Substitutions in a nanobody against a Nocardia DUF6968 protein

The target was a DUF6968 domain-containing protein from Nocardia.

Target sequence: MTSIDLNDYGEFGDPIATRELISGETGGPVVVDIGAPRPHPAGWVCPYRITGIGSEPITRGVPGVDSMQALQDAVLIVGDVLASTGHPVTFHGGEPGLRRLSDR

Starting nanobody (both chains are numbered sequentially): QVQLVETGGGLVQAGGSLRLSCATSGFTVIPLYMGWYRQAPGKERELVASIAYNGLTLYADSVKGRFTISRDNAKNTISLEMNSLKPDDTAVYYCNIDDGTSNDNDNWGQGTQVTVSS

This is the structural model for those sequences.
């Protein structure tokens, strides 16, 4: 194998943080999970997972120079990703309550 | 729609240098990763270099120390500076964007040919 993939973070594992949202399309759950940051050749990678929007979970790794940066950025990126999907979601009947990198 | 246009390829002698550019437009999300891939005849496409939205870079072992990826957000371009080129670097080079909204990488450019002669 000659390629390096930031999305090759191994198993997602137990999430370290979770937000449960409600789909405005189906009324069912949309779950955002943050996985534990872990070492990676590029430094650190913090995975996120979004379940309930499509037929399979969306999973991706967010890189950082250390575990703190990877974690902070994963939480922000997941907010942007949710907004970009165009899938309506609510949290306790209101906004999803996730900050976004684009808000800065 | 996302538009990707690669330029800068060509024929160069071993030990020479080239600079590839990828003009990007049409995306509405913050690209999570942007990168360069290459494909030689009869081989699978492979990652050469990537740069994350926060500036972190990742290189294939075969190009470390010789290639440099960079990004110019004001011009919406990414570049690959290739030094100390070897015949094994001969390939079509593609740029790609991963926006984090799906499990696939559908944002491909048309590619630019790099040929390194001995």
């Amino acid at each position: 194998m000659t390629s390096i993939d930031l999305n090759d973070y191994g198993e997602f594992g137990d999430p370290i943080a979770t937000r449960e949202l409600i789909s405005g399309e189906t009324g069912g759950p949309v779950v955002v999970d943050i996985g534990a940051p872990r070492p990676h050749p590029a430094g650190w990678v913090c995975p996120y997972r979004i379940t309930g929007i499509g037929s399979e979970p969306i999973t991706r790794g967010v890189p950082g120079v250390d575990s703190m940066q990877a974690l902070q950025d994963a939480v922000l990126i997941v907010g942007d990703v949710l907004a970009s999907t165009g899938h309506p979601v609510t949290f306790h009947g209101g906004e999803p309550g996730l900050r976004r990198l684009s808000d800065r | 729609q996302v538009q990707l246009v690669e330029t800068g390829g060509g024929l160069v002698q071993a030990g020479g240098s080239l600079r590839l550019s990828c003009a990007t437009s049409g995306f509405t999300v913050i690209p999570l990763y942007m990168g360069w891939y290459r494909q030689a005849p009869g081989k699978e496409r492979e990652l050469v270099a990537s740069i994350a939205y926060n500036g972190l870079t990742l290189y294939a072992d075969s190009v470390k120390g010789r290639f440099t990826i960079s990004r110019d957000n004001a011009k919406n371009t990414i570049s690959l500076e290739m030094n100390s080129l070897k015949p094994d670097d001969t390939a079509v080079y593609y740029c790609n964007i991963d926006d984090g909204t799906s499990n696939d990488n559908d944002n491909w450019g048309q590619g630019t040919q790099v040929t390194v002669s001995s």

All structures and binding outcomes here are computed predictions, and none was measured in an experiment.

The first step made S102A in the binder's CDR3, and the variant was predicted to bind more weakly than the starting design, which remained the baseline. S102 had hydrogen-bonded through its backbone to the target's R60, while the variant could not be placed confidently on the target. Alanine has the same backbone groups, so the serine hydroxyl may have helped shape the loop.

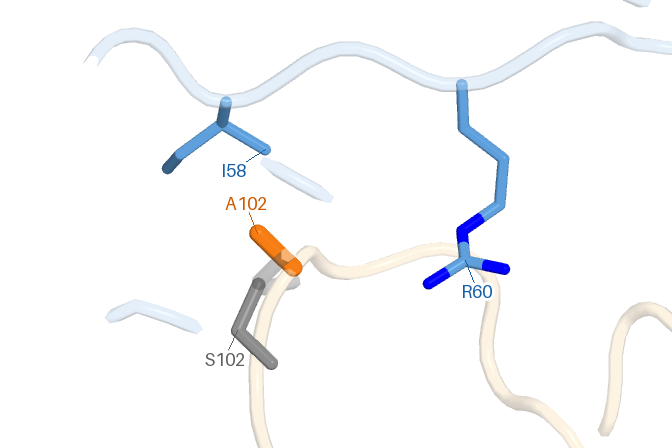
S102A near target I58 and R60, with the old side chain gray, the new one orange and target residues blue. Only one of the repeated predictions is pictured each time, with dashes for its possible hydrogen bonds; the description keeps to bonds found in a majority of the models.

N103I, one position along, probably left the binder holding the target less tightly, according to the prediction, and was dropped. The asparagine had hydrogen-bonded to the backbone of target P57 and T59, and through its own backbone to R60. The variant had no reliable pose. An isoleucine side chain cannot form hydrogen bonds, which plausibly made it a poor partner for this polar stretch of backbone.

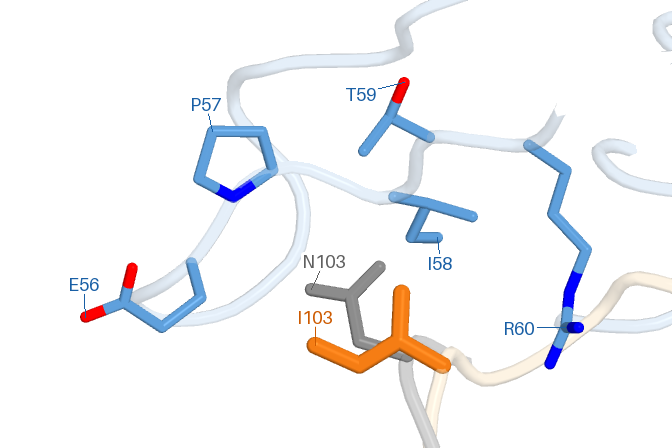
N103I with target residues E56 through R60.

Introducing G100D into CDR3 decreased the predicted affinity, so the baseline stood. G100 had made a backbone hydrogen bond to target Y48, and no convincing complex emerged with aspartate. One possible reason is that a charged group is costly to bury beside a nonpolar residue such as the target's V81.

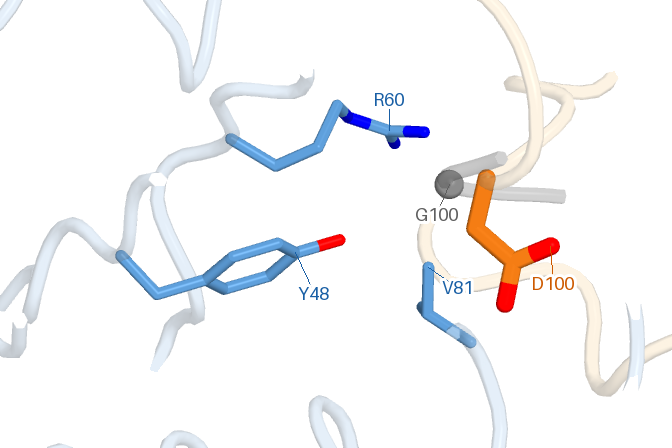
G100D with target Y48, R60 and V81.

With D99M, also in CDR3, the modelled complex stayed about as strong as before, and the substitution was not kept. Aspartate and methionine alike only grazed target V81, though the binder's T101 gained packing against T85. The negative charge at position 99 therefore seemed dispensable.

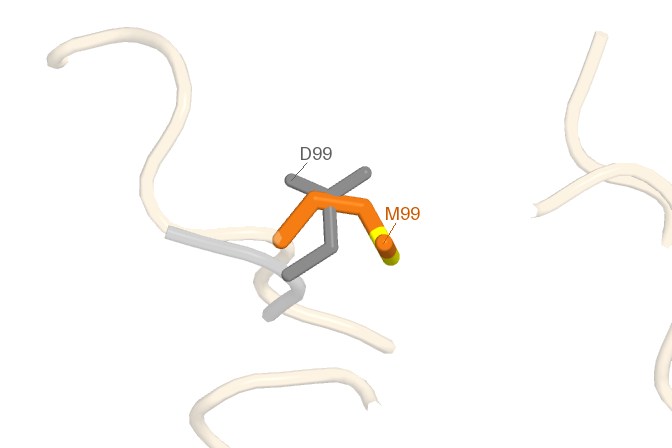
D99M, with no target residue close enough to be drawn.

With Y53S in CDR2, the binder underperformed the baseline in predicted binding and was set aside. Y53 had hydrogen-bonded to target D73 and packed against D73, I77 and L101, all on helices. The serine variant's placement was uncertain. Serine keeps a hydroxyl but lacks the ring, so it probably could neither reach as far nor cover the nonpolar surface.

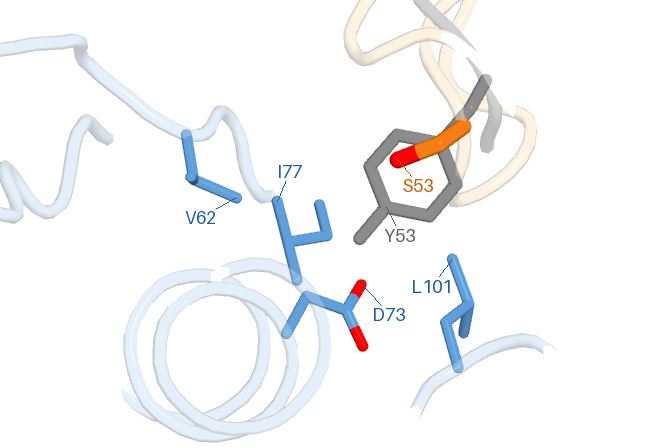
Y53S with target V62, D73, I77 and L101.

The CDR1 variant L32K had a lower computed affinity than the baseline and was discarded. Leucine had rested against target I77, whereas the lysine variant found no dependable binding position. A positive charge probably sat poorly on this hydrophobic patch, with the target's R60 also nearby.

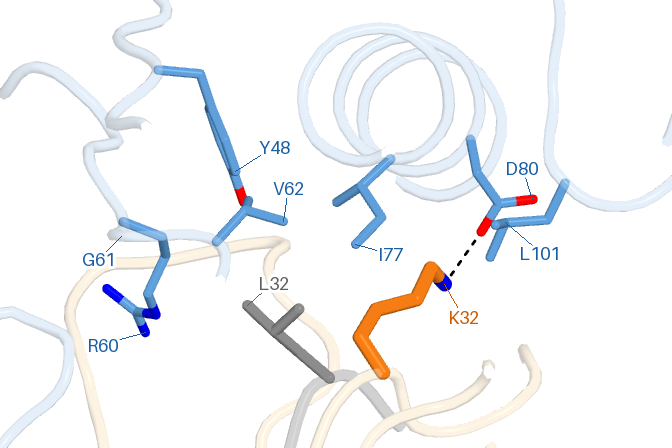
L32K among target residues including R60, V62, I77 and D80.

The L56V variant, changed in CDR2, was predicted to bind about as well as the baseline and did not replace it. Leucine had packed on target P63 and G64, and the shorter valine reached only P63. Elsewhere, binder Y53 lost its hydrogen bond to D73, while binder T101 gained contact with S84 and T85. These gains and losses may have roughly cancelled.

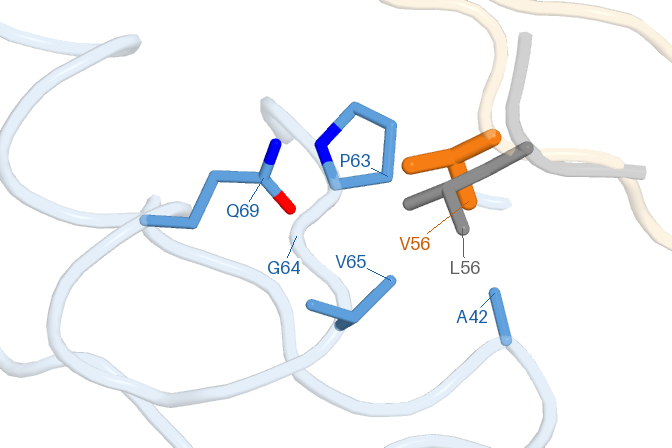
L56V with target A42, P63, G64, V65 and Q69.

S102M likely loosened the binder's modelled grip on the target, so serine stayed. Its backbone hydrogen bond to target R60 could not be assessed in the variant, which lacked a trustworthy pose. Both a small and a long nonpolar replacement had now fared worse, suggesting that the hydroxyl mattered more than size alone.

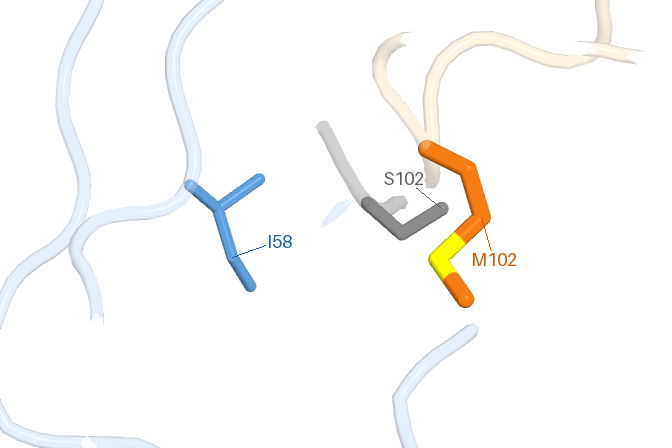
S102M beside target I58.

Introducing S102K and D104L together into CDR3 lowered the predicted affinity, and neither was retained. Both original residues had made backbone hydrogen bonds to target R60, and the double variant could not be positioned with confidence. Adding a positive charge and removing a negative one near an arginine could be unfavorable, but the effects of the two substitutions could not be separated.

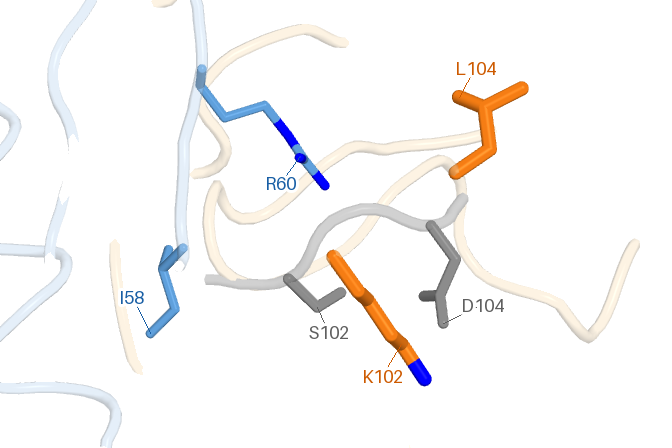
S102K and D104L with target I58 and R60.

Owing to L56N, the complex weakened in the prediction, leaving the baseline unchanged. Leucine's packing on target P63 and G64 gave way to an uncertain pose. Since valine had been tolerated and asparagine is close to leucine in size, polarity was the likelier problem.

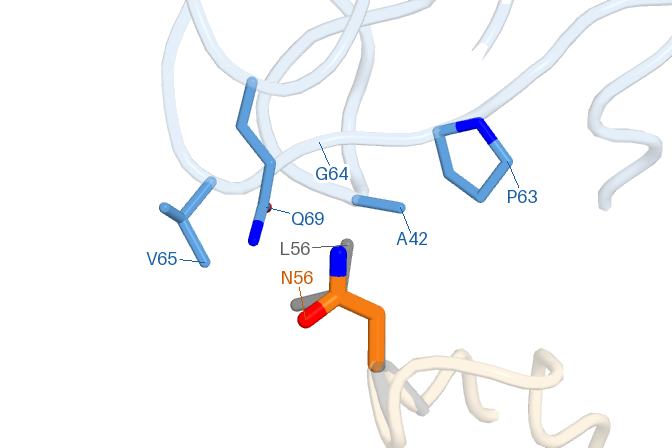
L56N, laid onto the baseline's pose, with target A42, P63, G64, V65 and Q69.

With Y33R in CDR1, predicted binding fell short of the baseline, and tyrosine was retained. It had packed against target L6 and P63 and hydrogen-bonded to the backbone of G61. The arginine variant yielded no reliable complex. Arginine can donate hydrogen bonds, but its charged, flexible side chain was probably a poor substitute for a flat ring against leucine and proline.

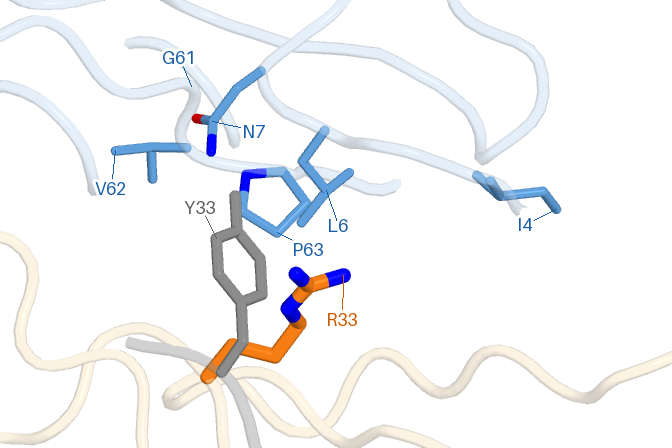
Y33R with target I4, L6, N7, G61, V62 and P63.

The variant combining L32Y in CDR1 with G100E in CDR3 had a lower predicted affinity and was dropped. L32 had packed on target I77 and G100 had bonded to Y48, but the new pose was too uncertain to read. Glutamate may have repeated the difficulty seen with aspartate at 100, or tyrosine may have crowded position 32. The step could not distinguish these explanations.

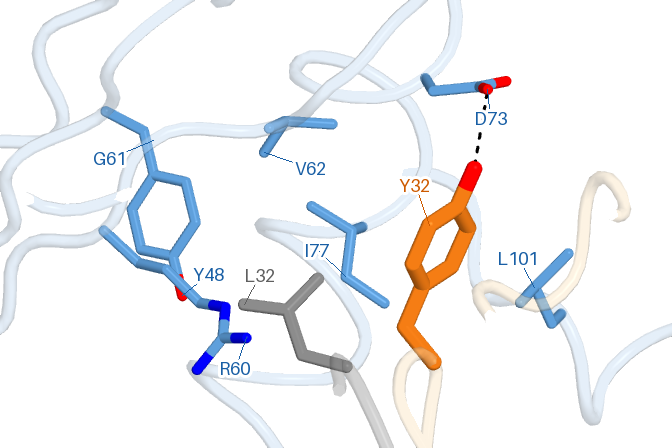
L32Y with target residues including Y48, R60, V62 and I77.

The D98I variant, altered in CDR3, was predicted to bind far more weakly than the baseline, which was still the starting design. D98 had packed against target R60 and formed a salt bridge with it. Isoleucine cannot pair with that positive charge, and no credible pose was found. The size of the drop suggested that this salt bridge anchored the interface.

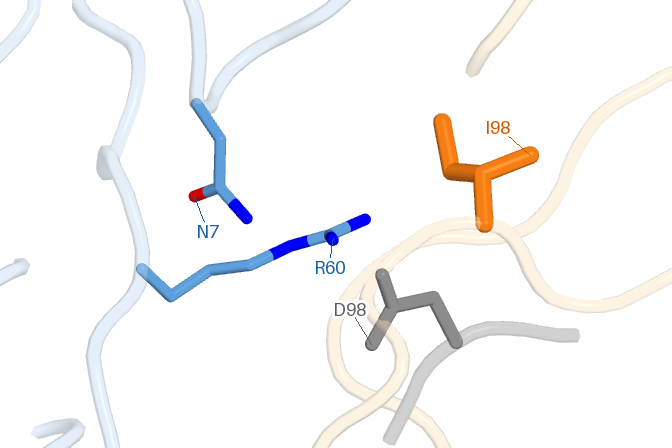
D98I with target N7 and R60.

D99L probably left the binder gripping the target more tightly, by prediction, and the variant became the new baseline. Aspartate had only brushed target V81, and leucine made no consistent target contact, but the neighboring binder residue D98 gained a hydrogen bond to N7. The benefit was presumably indirect, perhaps through the shape of CDR3. The contacts did not explain why leucine helped when methionine had not.

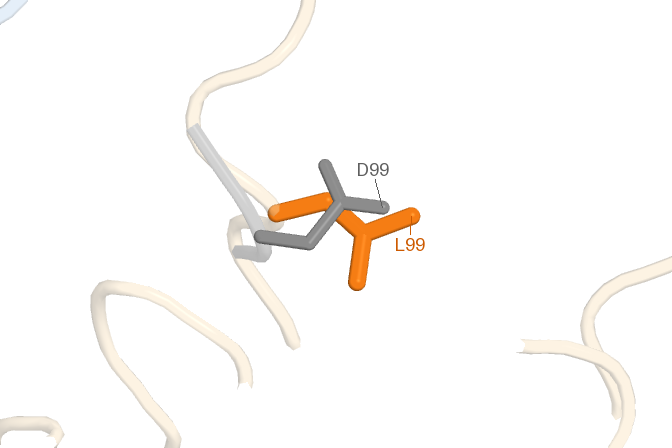
D99L, with no target residue near enough to be shown.

Introducing L58I in CDR2 and N103S in CDR3 increased the predicted affinity, and both joined D99L in the baseline. The binder's I58 kept leucine's packing on target L6 and A42 but lost I4. S103 preserved asparagine's hydrogen bonds to P57, T59 and R60, consistent with a small polar residue suiting that site. Binder Y53 gained packing on V62 and P63 and a hydrogen bond to the P63 backbone, while Y33 lost its bond to G61. Neither substitution could be credited alone.

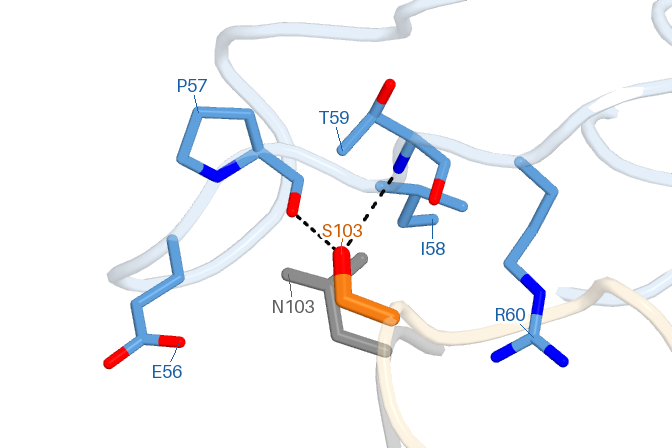
N103S with target residues E56 through R60.

Owing to G100P, the modelled complex strengthened greatly, and proline was carried into the baseline. It kept glycine's backbone hydrogen bond to target Y48 and added packing on I77 and V81. Binder L99 gained a backbone hydrogen bond to R60, while S103 and D104 lost theirs. Proline's nonpolar ring probably suited the helix surface in a way the acidic side chains had not, and its restricted backbone may have reduced the cost of ordering the loop.

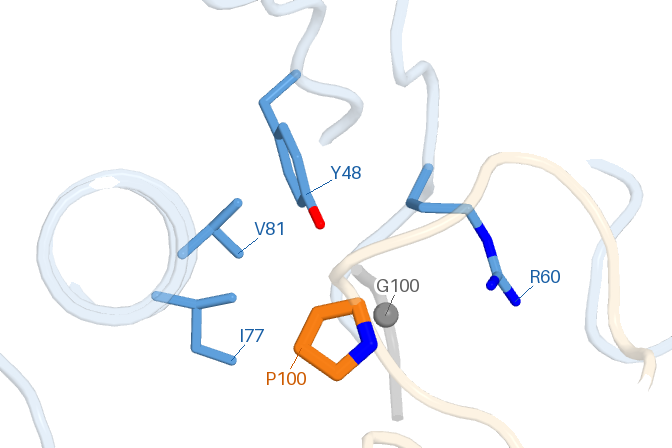
G100P with target Y48, R60, I77 and V81.

With P100K and the reversion S103N in place, the binder fell far below the baseline in predicted binding, and both were rejected. Lysine kept the contacts with target Y48, I77 and V81 and added a salt bridge to D80. Asparagine kept the bonds to P57 and T59, packed on target I58 and regained the backbone bond to R60.

Elsewhere, binder L32 lost V62 and Y53 lost its bond to P63. N54 switched its hydrogen bond from Q69 to the P63 backbone, and L56 regained packing on P63 and G64. The contacts alone did not explain so large a drop. Losing proline's rigidity and placing a charge against nonpolar residues were plausible causes, though S103N may have contributed.

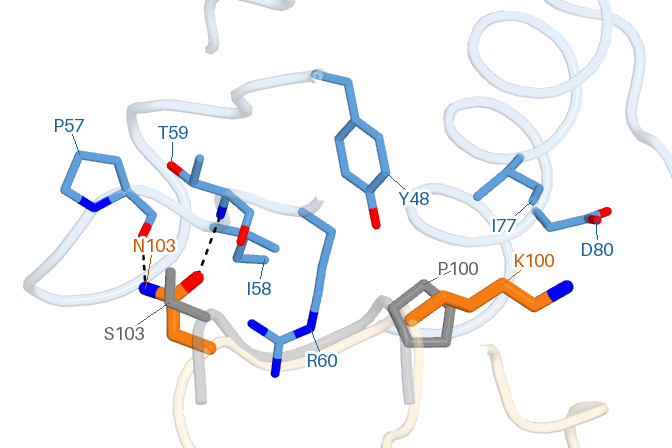
P100K and S103N with target Y48, P57 through R60, I77 and D80.

The D104S variant had a computed affinity similar to the baseline's and was not adopted. In this baseline D104 made only glancing contact with target R60, and serine did the same. The negative charge here appeared to contribute little, in contrast to that of D98.

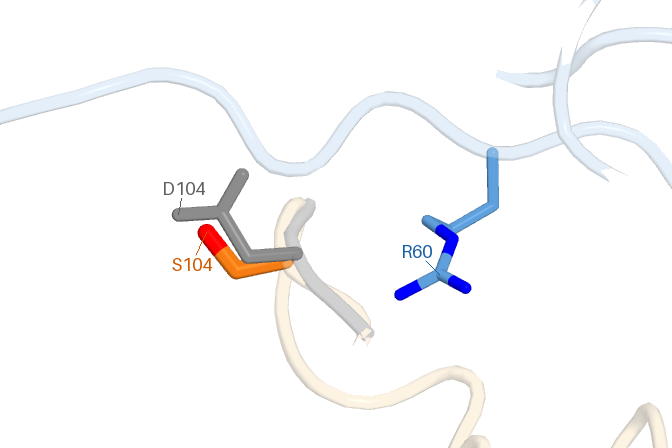
D104S beside target R60.

The L99S variant was predicted to bind more weakly than the baseline, so leucine stayed. Serine preserved the backbone hydrogen bond to target R60. However, binder L32 lost its packing on V62 and Y53 lost I77, even as V29 gained D80 and L56 gained G64. These shifts in other loops again suggested that leucine acted indirectly, perhaps by helping to seat the binder.

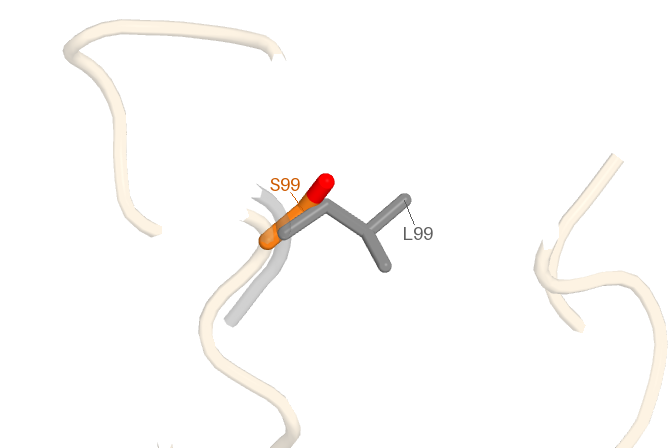
L99S, with no target residue close enough to be drawn.

The best design overall carried L58I, D99L, G100P and N103S. It was predicted to bind far better than the starting nanobody, with a confidently modelled interface.

Final sequence: QVQLVETGGGLVQAGGSLRLSCATSGFTVIPLYMGWYRQAPGKERELVASIAYNGLTIYADSVKGRFTISRDNAKNTISLEMNSLKPDDTAVYYCNIDLPTSSDNDNWGQGTQVTVSS

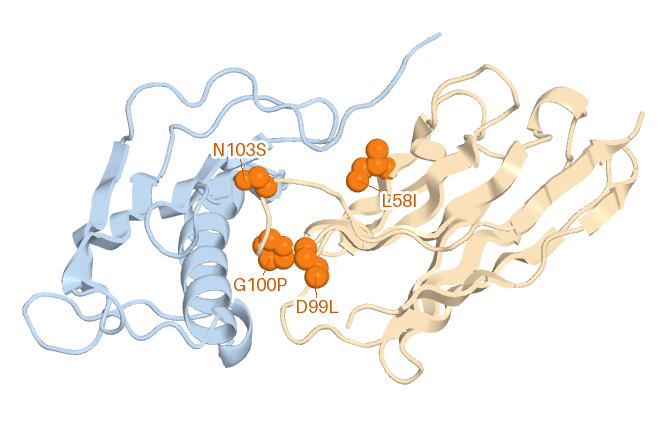
The final complex, with the target pale blue, the binder pale orange and the side chains that differ from the start as orange spheres.

The predictions favor a binder that combines polar contacts around the target's R60 with nonpolar packing nearby. In CDR3, they favor aspartate at 98 to pair with R60 and hydrogen-bond to N7, and proline at 100 to lie against I77 and V81 while bonding through its backbone to Y48. Position 102 did best as serine, and 103 suited a small polar residue, serine or asparagine, able to bond to the backbone of P57 and T59. Leucine was preferred at 99, although its target contact was through the backbone.

In the other loops, the predictions favor keeping Y33 against target L6 and P63, and Y53 across V62, P63, D73, I77 and L101. Aliphatic side chains suited binder positions 32, 56 and 58, with L32 ending up against R60 and V62, and I58 against L6 and A42. Framework L47, on I4 and L6, and N54, bonded to Q69, also contributed contacts but were never varied. Position 104 tolerated serine.

The predictions argue against removing the charge at 98, shrinking Y53, placing charges at 32, 33 or 100, putting asparagine at 56, or using nonpolar residues at 102 or 103. They also caution against judging a design by its added contacts, since the variant that gained a salt bridge to D80 was predicted to bind far more weakly than its baseline.